Interface edits in a minibinder designed against a DUF1878 protein

The target is a DUF1878 domain-containing protein from Bacillales. The binding site lies mainly along a helix near its N terminus, where leucine, isoleucine and phenylalanine side chains are interspersed with charged and polar ones.

Target sequence: MEEQELLDRLDFIEFRQRLLFENNSYARLLFDHEITREQSDRIYDLLDDFRNSIDNGEDVHHGSFEQRIYEIAPHTSGDYHFAESVAKINHERGSYEEVFEHLYGDAPKFQNYINNHNNN

Starting sequence of the 71-residue binder: MMTEEEAVEILVKDLAGLAEVPDPEEFGARLLAAETEEDVEAYVQTFPEELQEKLRSIALYGWLKVQQARQ

A model of the two together, with the target as the first chain:
């Protein structure tokens, strides 16, 4: 095994151990879907991109968000539940709230969540 | 509550198949046997220097989970 490949695999293992230690809902999402540190960083960059698009008054759509997630983490391709969870769990913890709201705020399946969140 | 053995099980599975890292079972056993952070560091220092930074972080996270299971 090449040294760089070994270091990359150790970095993945380290990231997973950190996620287990943090043990919050977002950390569990990333752990369960075997997301790498690099992929996690790119997902944050994506959330920033969508925030900036919203701040600039641009229309955003959940389909394009989901496709960007698949490009970042190809092993999740077609799993729109993972992409939804990225946005939703960040909304739950007070991060990037406007991103979930603009992407999924009108989706019928999230109305119970939205109602409960707003009542707290 | 997670047992001590369960606390390292995920780490041992993740280490399986790496050619240049320690025997996964030995790694797990050393974390279970460690009584202090110094025991963990002494074990980490037995590996090639270029791997120690990553292995130190991995071992300490795993050992902290073992400590949680002991309480």
């Amino acid at each position: 095994m090449e040294e760089q490949e070994l270091l990359d695999r150790l970095d993945f293992i380290e990231f997973r151990q950190r996620l287990l230690f943090e043990n919050n809902s977002y950390a569990r999402l990333l752990f369960d879907h075997e997301i790498t540190r690099e992929q996690s960083d790119r997902i944050y960059d994506l959330l920033d991109d969508f925030r900036n698009s919203i701040d600039n008054g641009e229309d955003v759509h959940h389909g394009s968000f989901e496709q960007r997630i698949y490009e970042i983490a190809p092993h999740t391709s077609g799993d729109y539940h993972f992409a939804e969870s990225v946005a939703k769990i960040n909304h739950e913890r007070g991060s990037y709230e406007e991103v979930f709201e603009h992407l999924y705020g009108d989706a019928p399946k999230f109305q119970n969540y939205i109602n409960n969140h707003n009542n707290n | 509550m997670m047992t001590e053995e369960e606390a390292v099980e995920i780490l041992v599975k993740d280490l399986a198949g790496l050619a240049e890292v320690p025997d996964p079972e030995e790694f797990g056993a050393r974390l279970l046997a460690a009584e202090t952070e110094e025991d963990v560091e002494a074990y980490v220092q037995t590996f090639p220097e270029e791997l120690q930074e990553k292995l130190r972080s991995i071992a300490l996270y795993g050992w902290l989970k073992v400590q949680q299971a002991r309480q």

All structures and binding outcomes described here are computational predictions, and none has been measured experimentally. Each variant is made from, and compared with, the best design so far, called the parent. Edits are carried forward only where stated.

D14A changes an aspartate in binder helix 1 that lies against target Ile13 and forms a salt bridge with target Arg16. The edit is predicted to be strongly deleterious. The variant cannot be placed reliably on the target, which suggests that the charge pair and its accompanying packing help to anchor this helix.

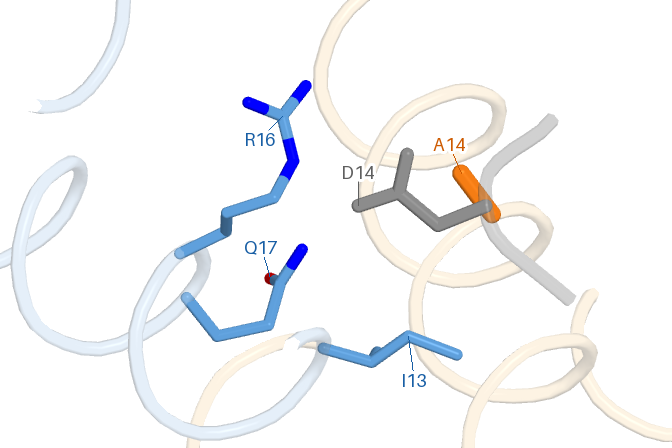
D14A is overlaid on the parent's pose near target Ile13, Arg16 and Gln17, with the old side chain in gray, the new one in orange and target residues in blue. In every panel, a dashed line is a polar contact in that particular model; some don't hold up in repeat predictions, and the text doesn't count them.

E50V replaces a glutamate in binder helix 4 that sits close to target Glu3. The variant comes out ahead in the prediction and becomes the parent. Val50 rests against that target glutamate, and the gain probably reflects relief of the repulsion between two negative charges.

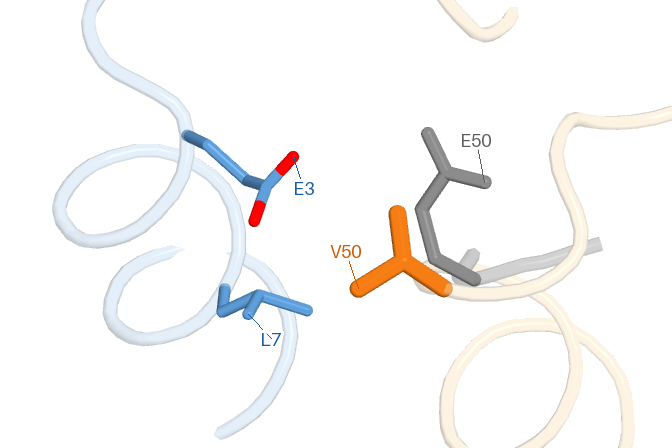
E50V is shown with target Glu3 and Leu7.

M1V+L18P alters two binder loop residues: Met1 only grazes target Asn23, while Leu18 contacts target Met1, Leu6, Arg9, Leu10 and Ile13. The result is a large predicted loss. Val1 remains peripheral, and Pro18 keeps only a faint contact with target Met1, although binder Asp14 gains a backbone hydrogen bond to target Arg9. The edits are not separated, but proline is the likelier cause, since it gives up the leucine's packing and constrains the loop.

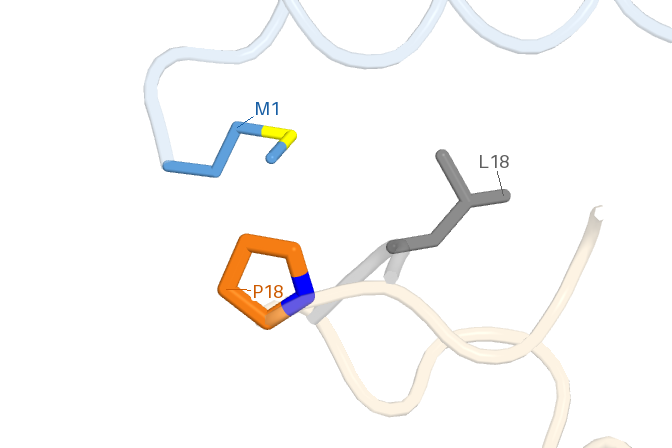
L18P is shown near target Met1, with the parent overlaid on the variant's pose.

K65N shortens a helix 4 lysine that leans on target Leu20. The edit is computed to be favorable and is carried forward. Asn65 hydrogen-bonds to the side chain of target Gln17 and the backbone of target Gln17 and Phe21, while touching target Leu20 and Phe21. Its short amide appears well placed to reach these polar groups. Elsewhere, binder Glu20 meets target Leu6, and binder Lys54 is no longer near the like charge of target Arg37. Binder Val50 and Leu55 lose their respective contacts with target Glu3 and Leu10.

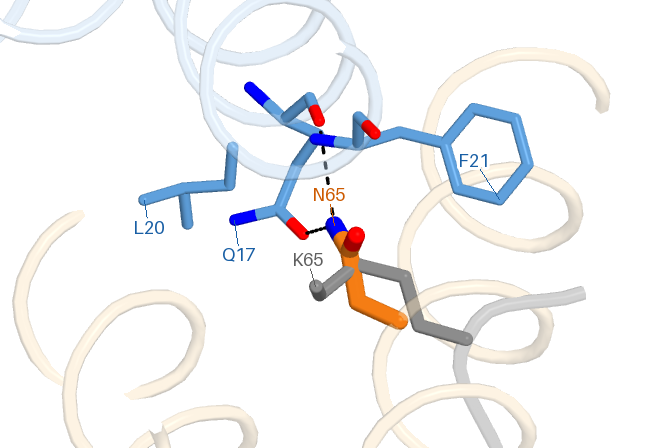
K65N is shown with target Gln17, Leu20 and Phe21.

Q68V affects a glutamine near the end of binder helix 4 that touches target Phe21. It is predicted to be neutral. Valine meets the same ring, so this contact does not seem to need the amide.

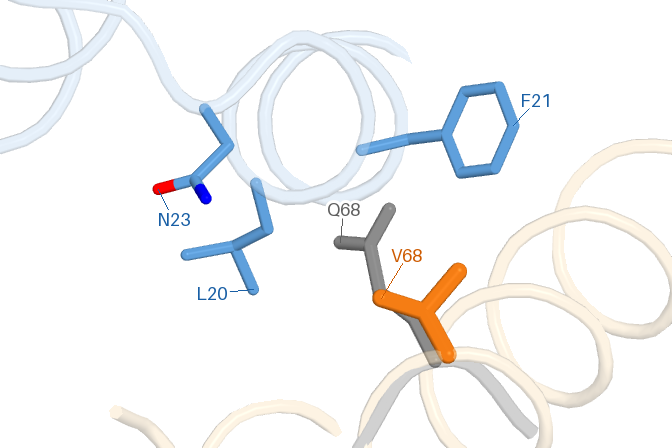
Q68V is shown with target Leu20, Phe21 and Asn23.

M1N+K54I changes binder Met1, which has no persistent target contact, and Lys54 in helix 4, which lies along target Leu7 and Leu10 and forms a salt bridge with target Asp11. The pair yields a predicted gain, and both edits pass into the parent. Asn1 also lacks a steady partner, whereas Ile54 sits against target Leu10 and Glu14. A branched hydrophobic side chain may suit this surface better than the salt bridge does, although neither edit is tested alone.

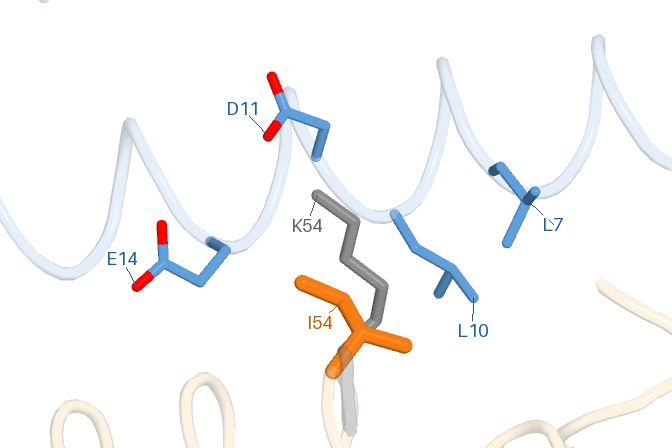
K54I is shown with target Leu7, Leu10, Asp11 and Glu14.

A16Q enlarges a binder loop residue that makes a backbone hydrogen bond to target Arg9. The prediction is essentially unchanged. Gln16 keeps the bond, as is reasonable for an interaction made through the main chain.

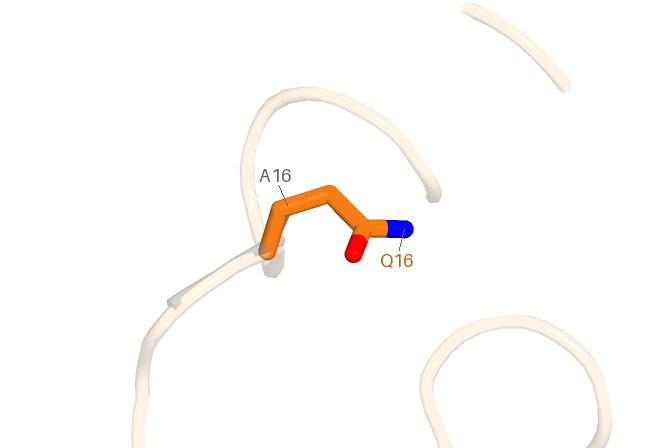
A16Q is shown with no target residue close enough to be drawn.

E20D trims a binder loop glutamate that touches target Leu6. The edit is predicted to be harmless but brings no advantage. Asp20 has no lasting target contact. Binder Leu18 shifts from target Met1 to target Leu6 and Leu10, binder Gly17 gains a backbone hydrogen bond to target Arg9, and binder Met2 leaves target Leu20. These gains and losses may roughly cancel.

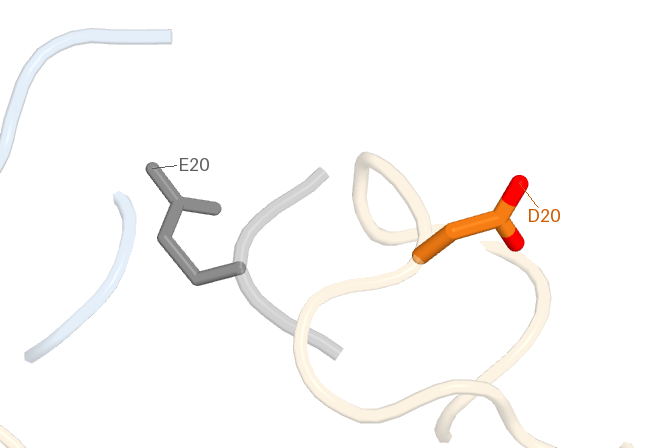
E20D is shown with the parent overlaid on the variant's pose and no target residue near enough to be drawn.

L11S replaces a helix 1 leucine that rests on target Gln17. This variant comes out behind in the prediction. Ser11 hydrogen-bonds to the same glutamine, and the contacts of the following binder loop rearrange. The new bond apparently does not make up for the nonpolar bulk removed.

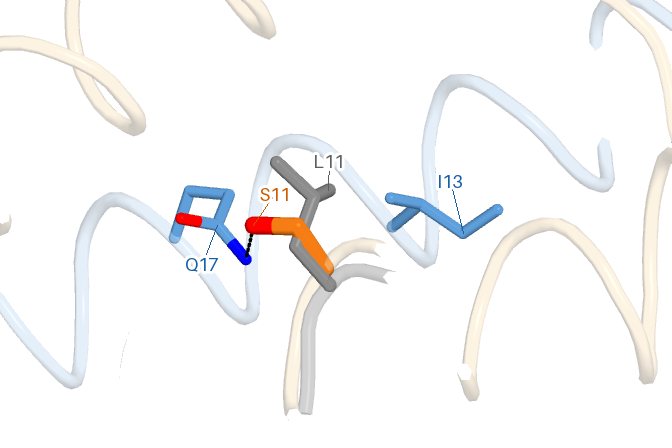
L11S is shown with target Ile13 and Gln17.

G62D adds a side chain to a helix 4 glycine that only brushes target Gln17. The change is computed to be highly unfavorable. Asp62 presses against that glutamine and makes a backbone hydrogen bond with it, so the new contacts alone do not explain the result. A carboxylate may be costly to accommodate in a confined space with little access to water.

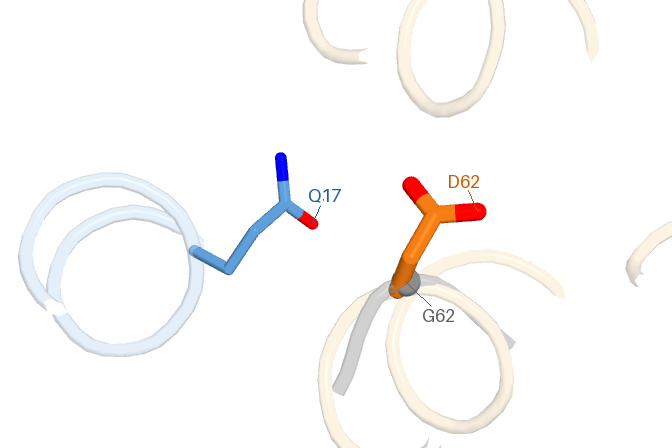
G62D is shown with target Gln17.

E20S+I54F alters binder Glu20, the loop residue against target Leu6, and binder Ile54, which meets target Leu10 and Glu14. Together the edits are predicted to be harmful. Ser20 makes no steady contact, and Phe54 touches target Leu7 and Leu10 but not Glu14, while binder Leu18 gains contact with target Leu6, Leu10 and Ile13. Because E20D also disengages position 20 without penalty, a poor fit of the aromatic ring is the more plausible cause, though it is not isolated.

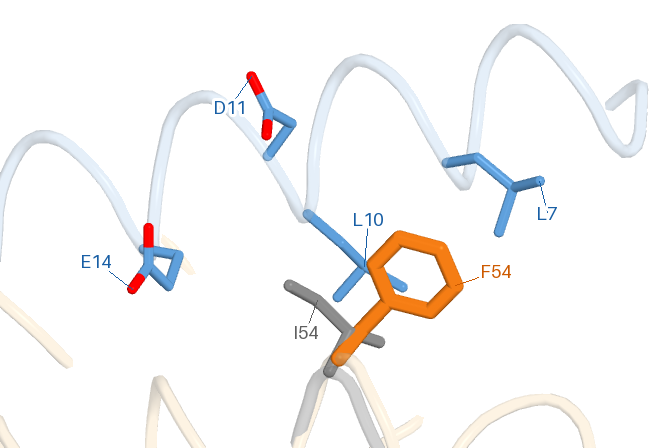
I54F is shown with target Leu7, Leu10, Asp11 and Glu14.

I58E substitutes a helix 4 isoleucine seated among target Leu10, Ile13 and Glu14. A large predicted loss follows. Glu58 still touches target Ile13 and Glu14 and hydrogen-bonds to the latter's backbone, but it loses target Leu10, and binder Tyr61 loses a hydrogen bond to target Arg18. A negative charge probably fits badly on a largely nonpolar patch beside another glutamate.

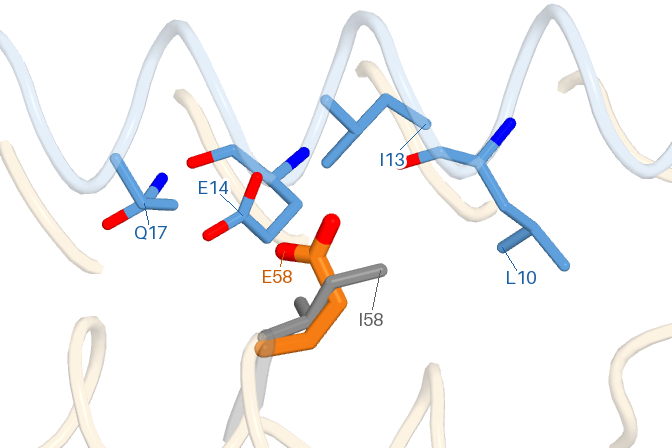
I58E is shown with target Leu10, Ile13, Glu14 and Gln17.

I58N puts an uncharged amide in place of the same isoleucine among target Leu10, Ile13 and Glu14. The variant falls far behind in the prediction. Asn58 forms backbone-mediated hydrogen bonds with target Glu14 and Gln17 but no longer reaches target Leu10 or Ile13. With I58E, this suggests that charge is not the whole problem and that the position needs hydrophobic packing.

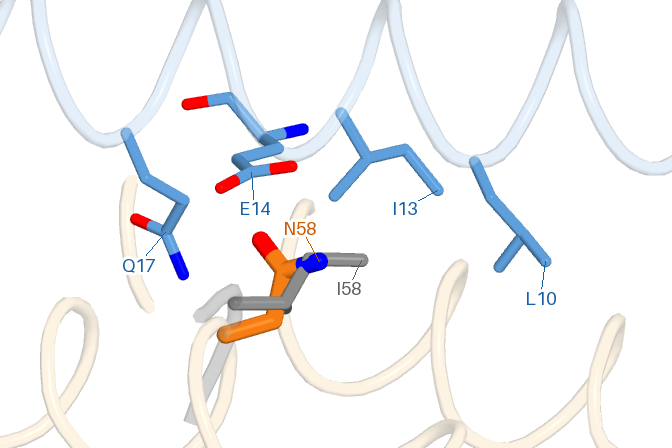
I58N is shown with target Leu10, Ile13, Glu14 and Gln17.

L15I exchanges a helix 1 leucine, in contact with target Ile13, for its isomer. The predicted effect is neutral. Ile15 preserves the contact, which seems to tolerate either branching pattern.

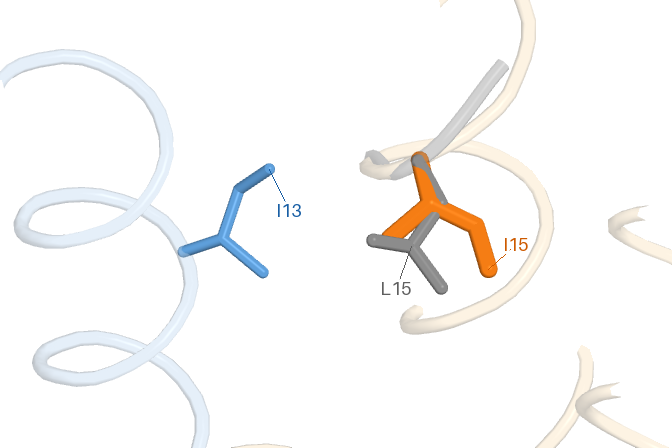
L15I is shown with target Ile13.

L18D changes the binder loop leucine that, in the current parent, touches target Met1 and Arg9. It is predicted to be severely harmful. No dependable binding arrangement emerges, despite the possibility of pairing with the arginine. As with the variant containing L18P, the loss of a sizeable hydrophobic side chain is a likely reason.

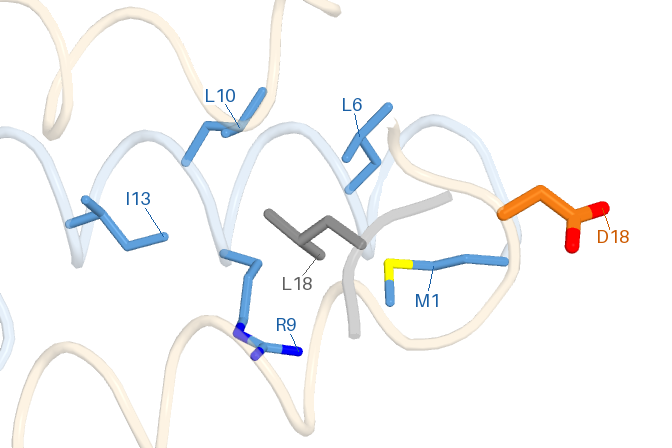
L18D is overlaid on the parent's pose near target Met1, Leu6, Arg9, Leu10 and Ile13.

N65Q lengthens the helix 4 asparagine that hydrogen-bonds to target Gln17 and Phe21 and touches target Leu20. The edit is computed to be unfavorable. Gln65 retains only the contact with target Leu20, much like the original lysine. The extra methylene presumably carries the amide out of hydrogen-bonding position.

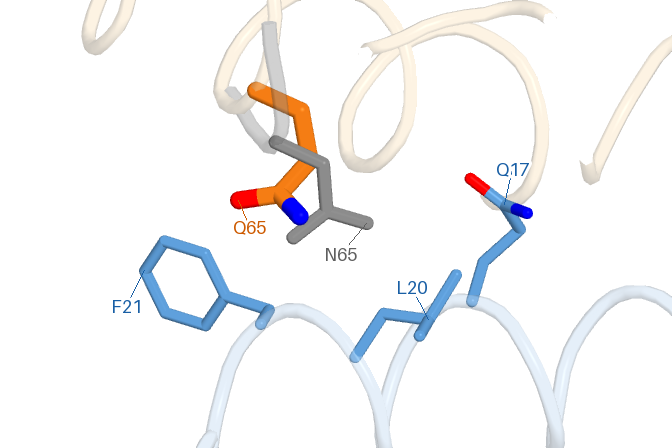
N65Q is shown with target Gln17, Leu20 and Phe21.

L64M replaces a helix 4 leucine lying against target Phe21. Variant and parent come out about level in the prediction. Met64 meets the same ring, so either nonpolar side chain appears adequate.

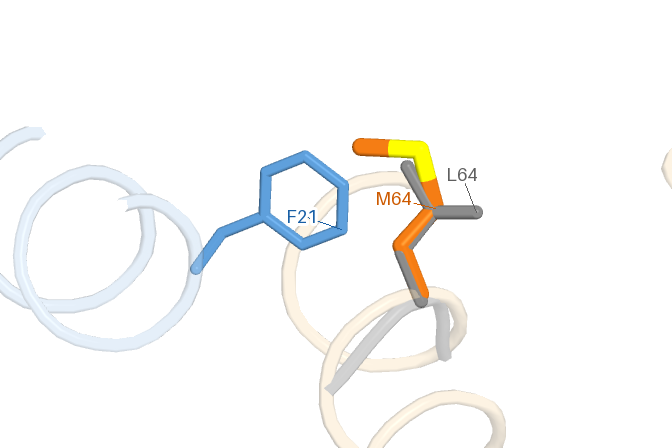
L64M is shown with target Phe21.

The best design overall carries M1N+E50V+K54I+K65N. It comes out far ahead of the starting design in the prediction, and its interface is modelled with confidence.

Final binder sequence: NMTEEEAVEILVKDLAGLAEVPDPEEFGARLLAAETEEDVEAYVQTFPEVLQEILRSIALYGWLNVQQARQ

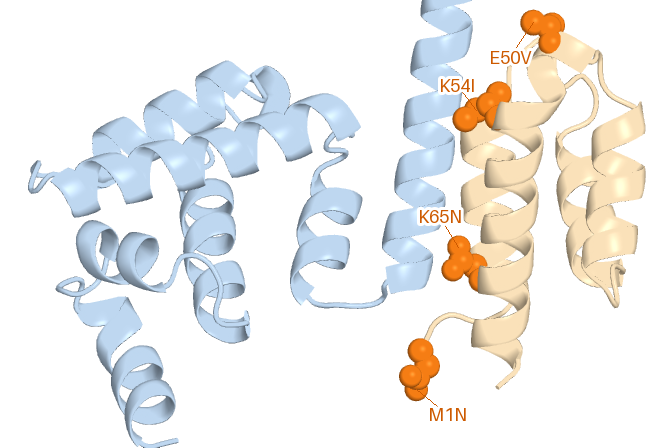
The final complex is shown with the target in pale blue, the binder in pale orange and the side chains that differ from the start as orange spheres.

The predictions favor a binder that covers the nonpolar face of the target helix and adds precisely placed polar contacts. On binder helix 4, they favor isoleucine at position 58 against target Leu10 and Ile13, probably another isoleucine at 54, and an uncharged residue such as valine at 50 near target Glu3. At 65, asparagine is preferred to the longer lysine or glutamine, apparently for its hydrogen bonds to target Gln17 and Phe21. On binder helix 1 and the following loop, the preferred residues are Asp14 opposite target Arg16, Leu11 against target Gln17, and a hydrophobic Leu18 near the target's N terminus. Binder Ile10, Ser57 and Tyr61 also line the modelled interface, but their requirements are untested.

Binder positions 15, 16, 20, 64 and 68 tolerate the single edits tried. The predictions argue against removing the carboxylate at binder position 14, placing polar residues at 11, 18 or 58, and replacing Gly62 with aspartate, and less directly against proline at 18 and phenylalanine at 54. In these models, a new hydrogen bond does not repay the loss of a well-seated leucine or isoleucine.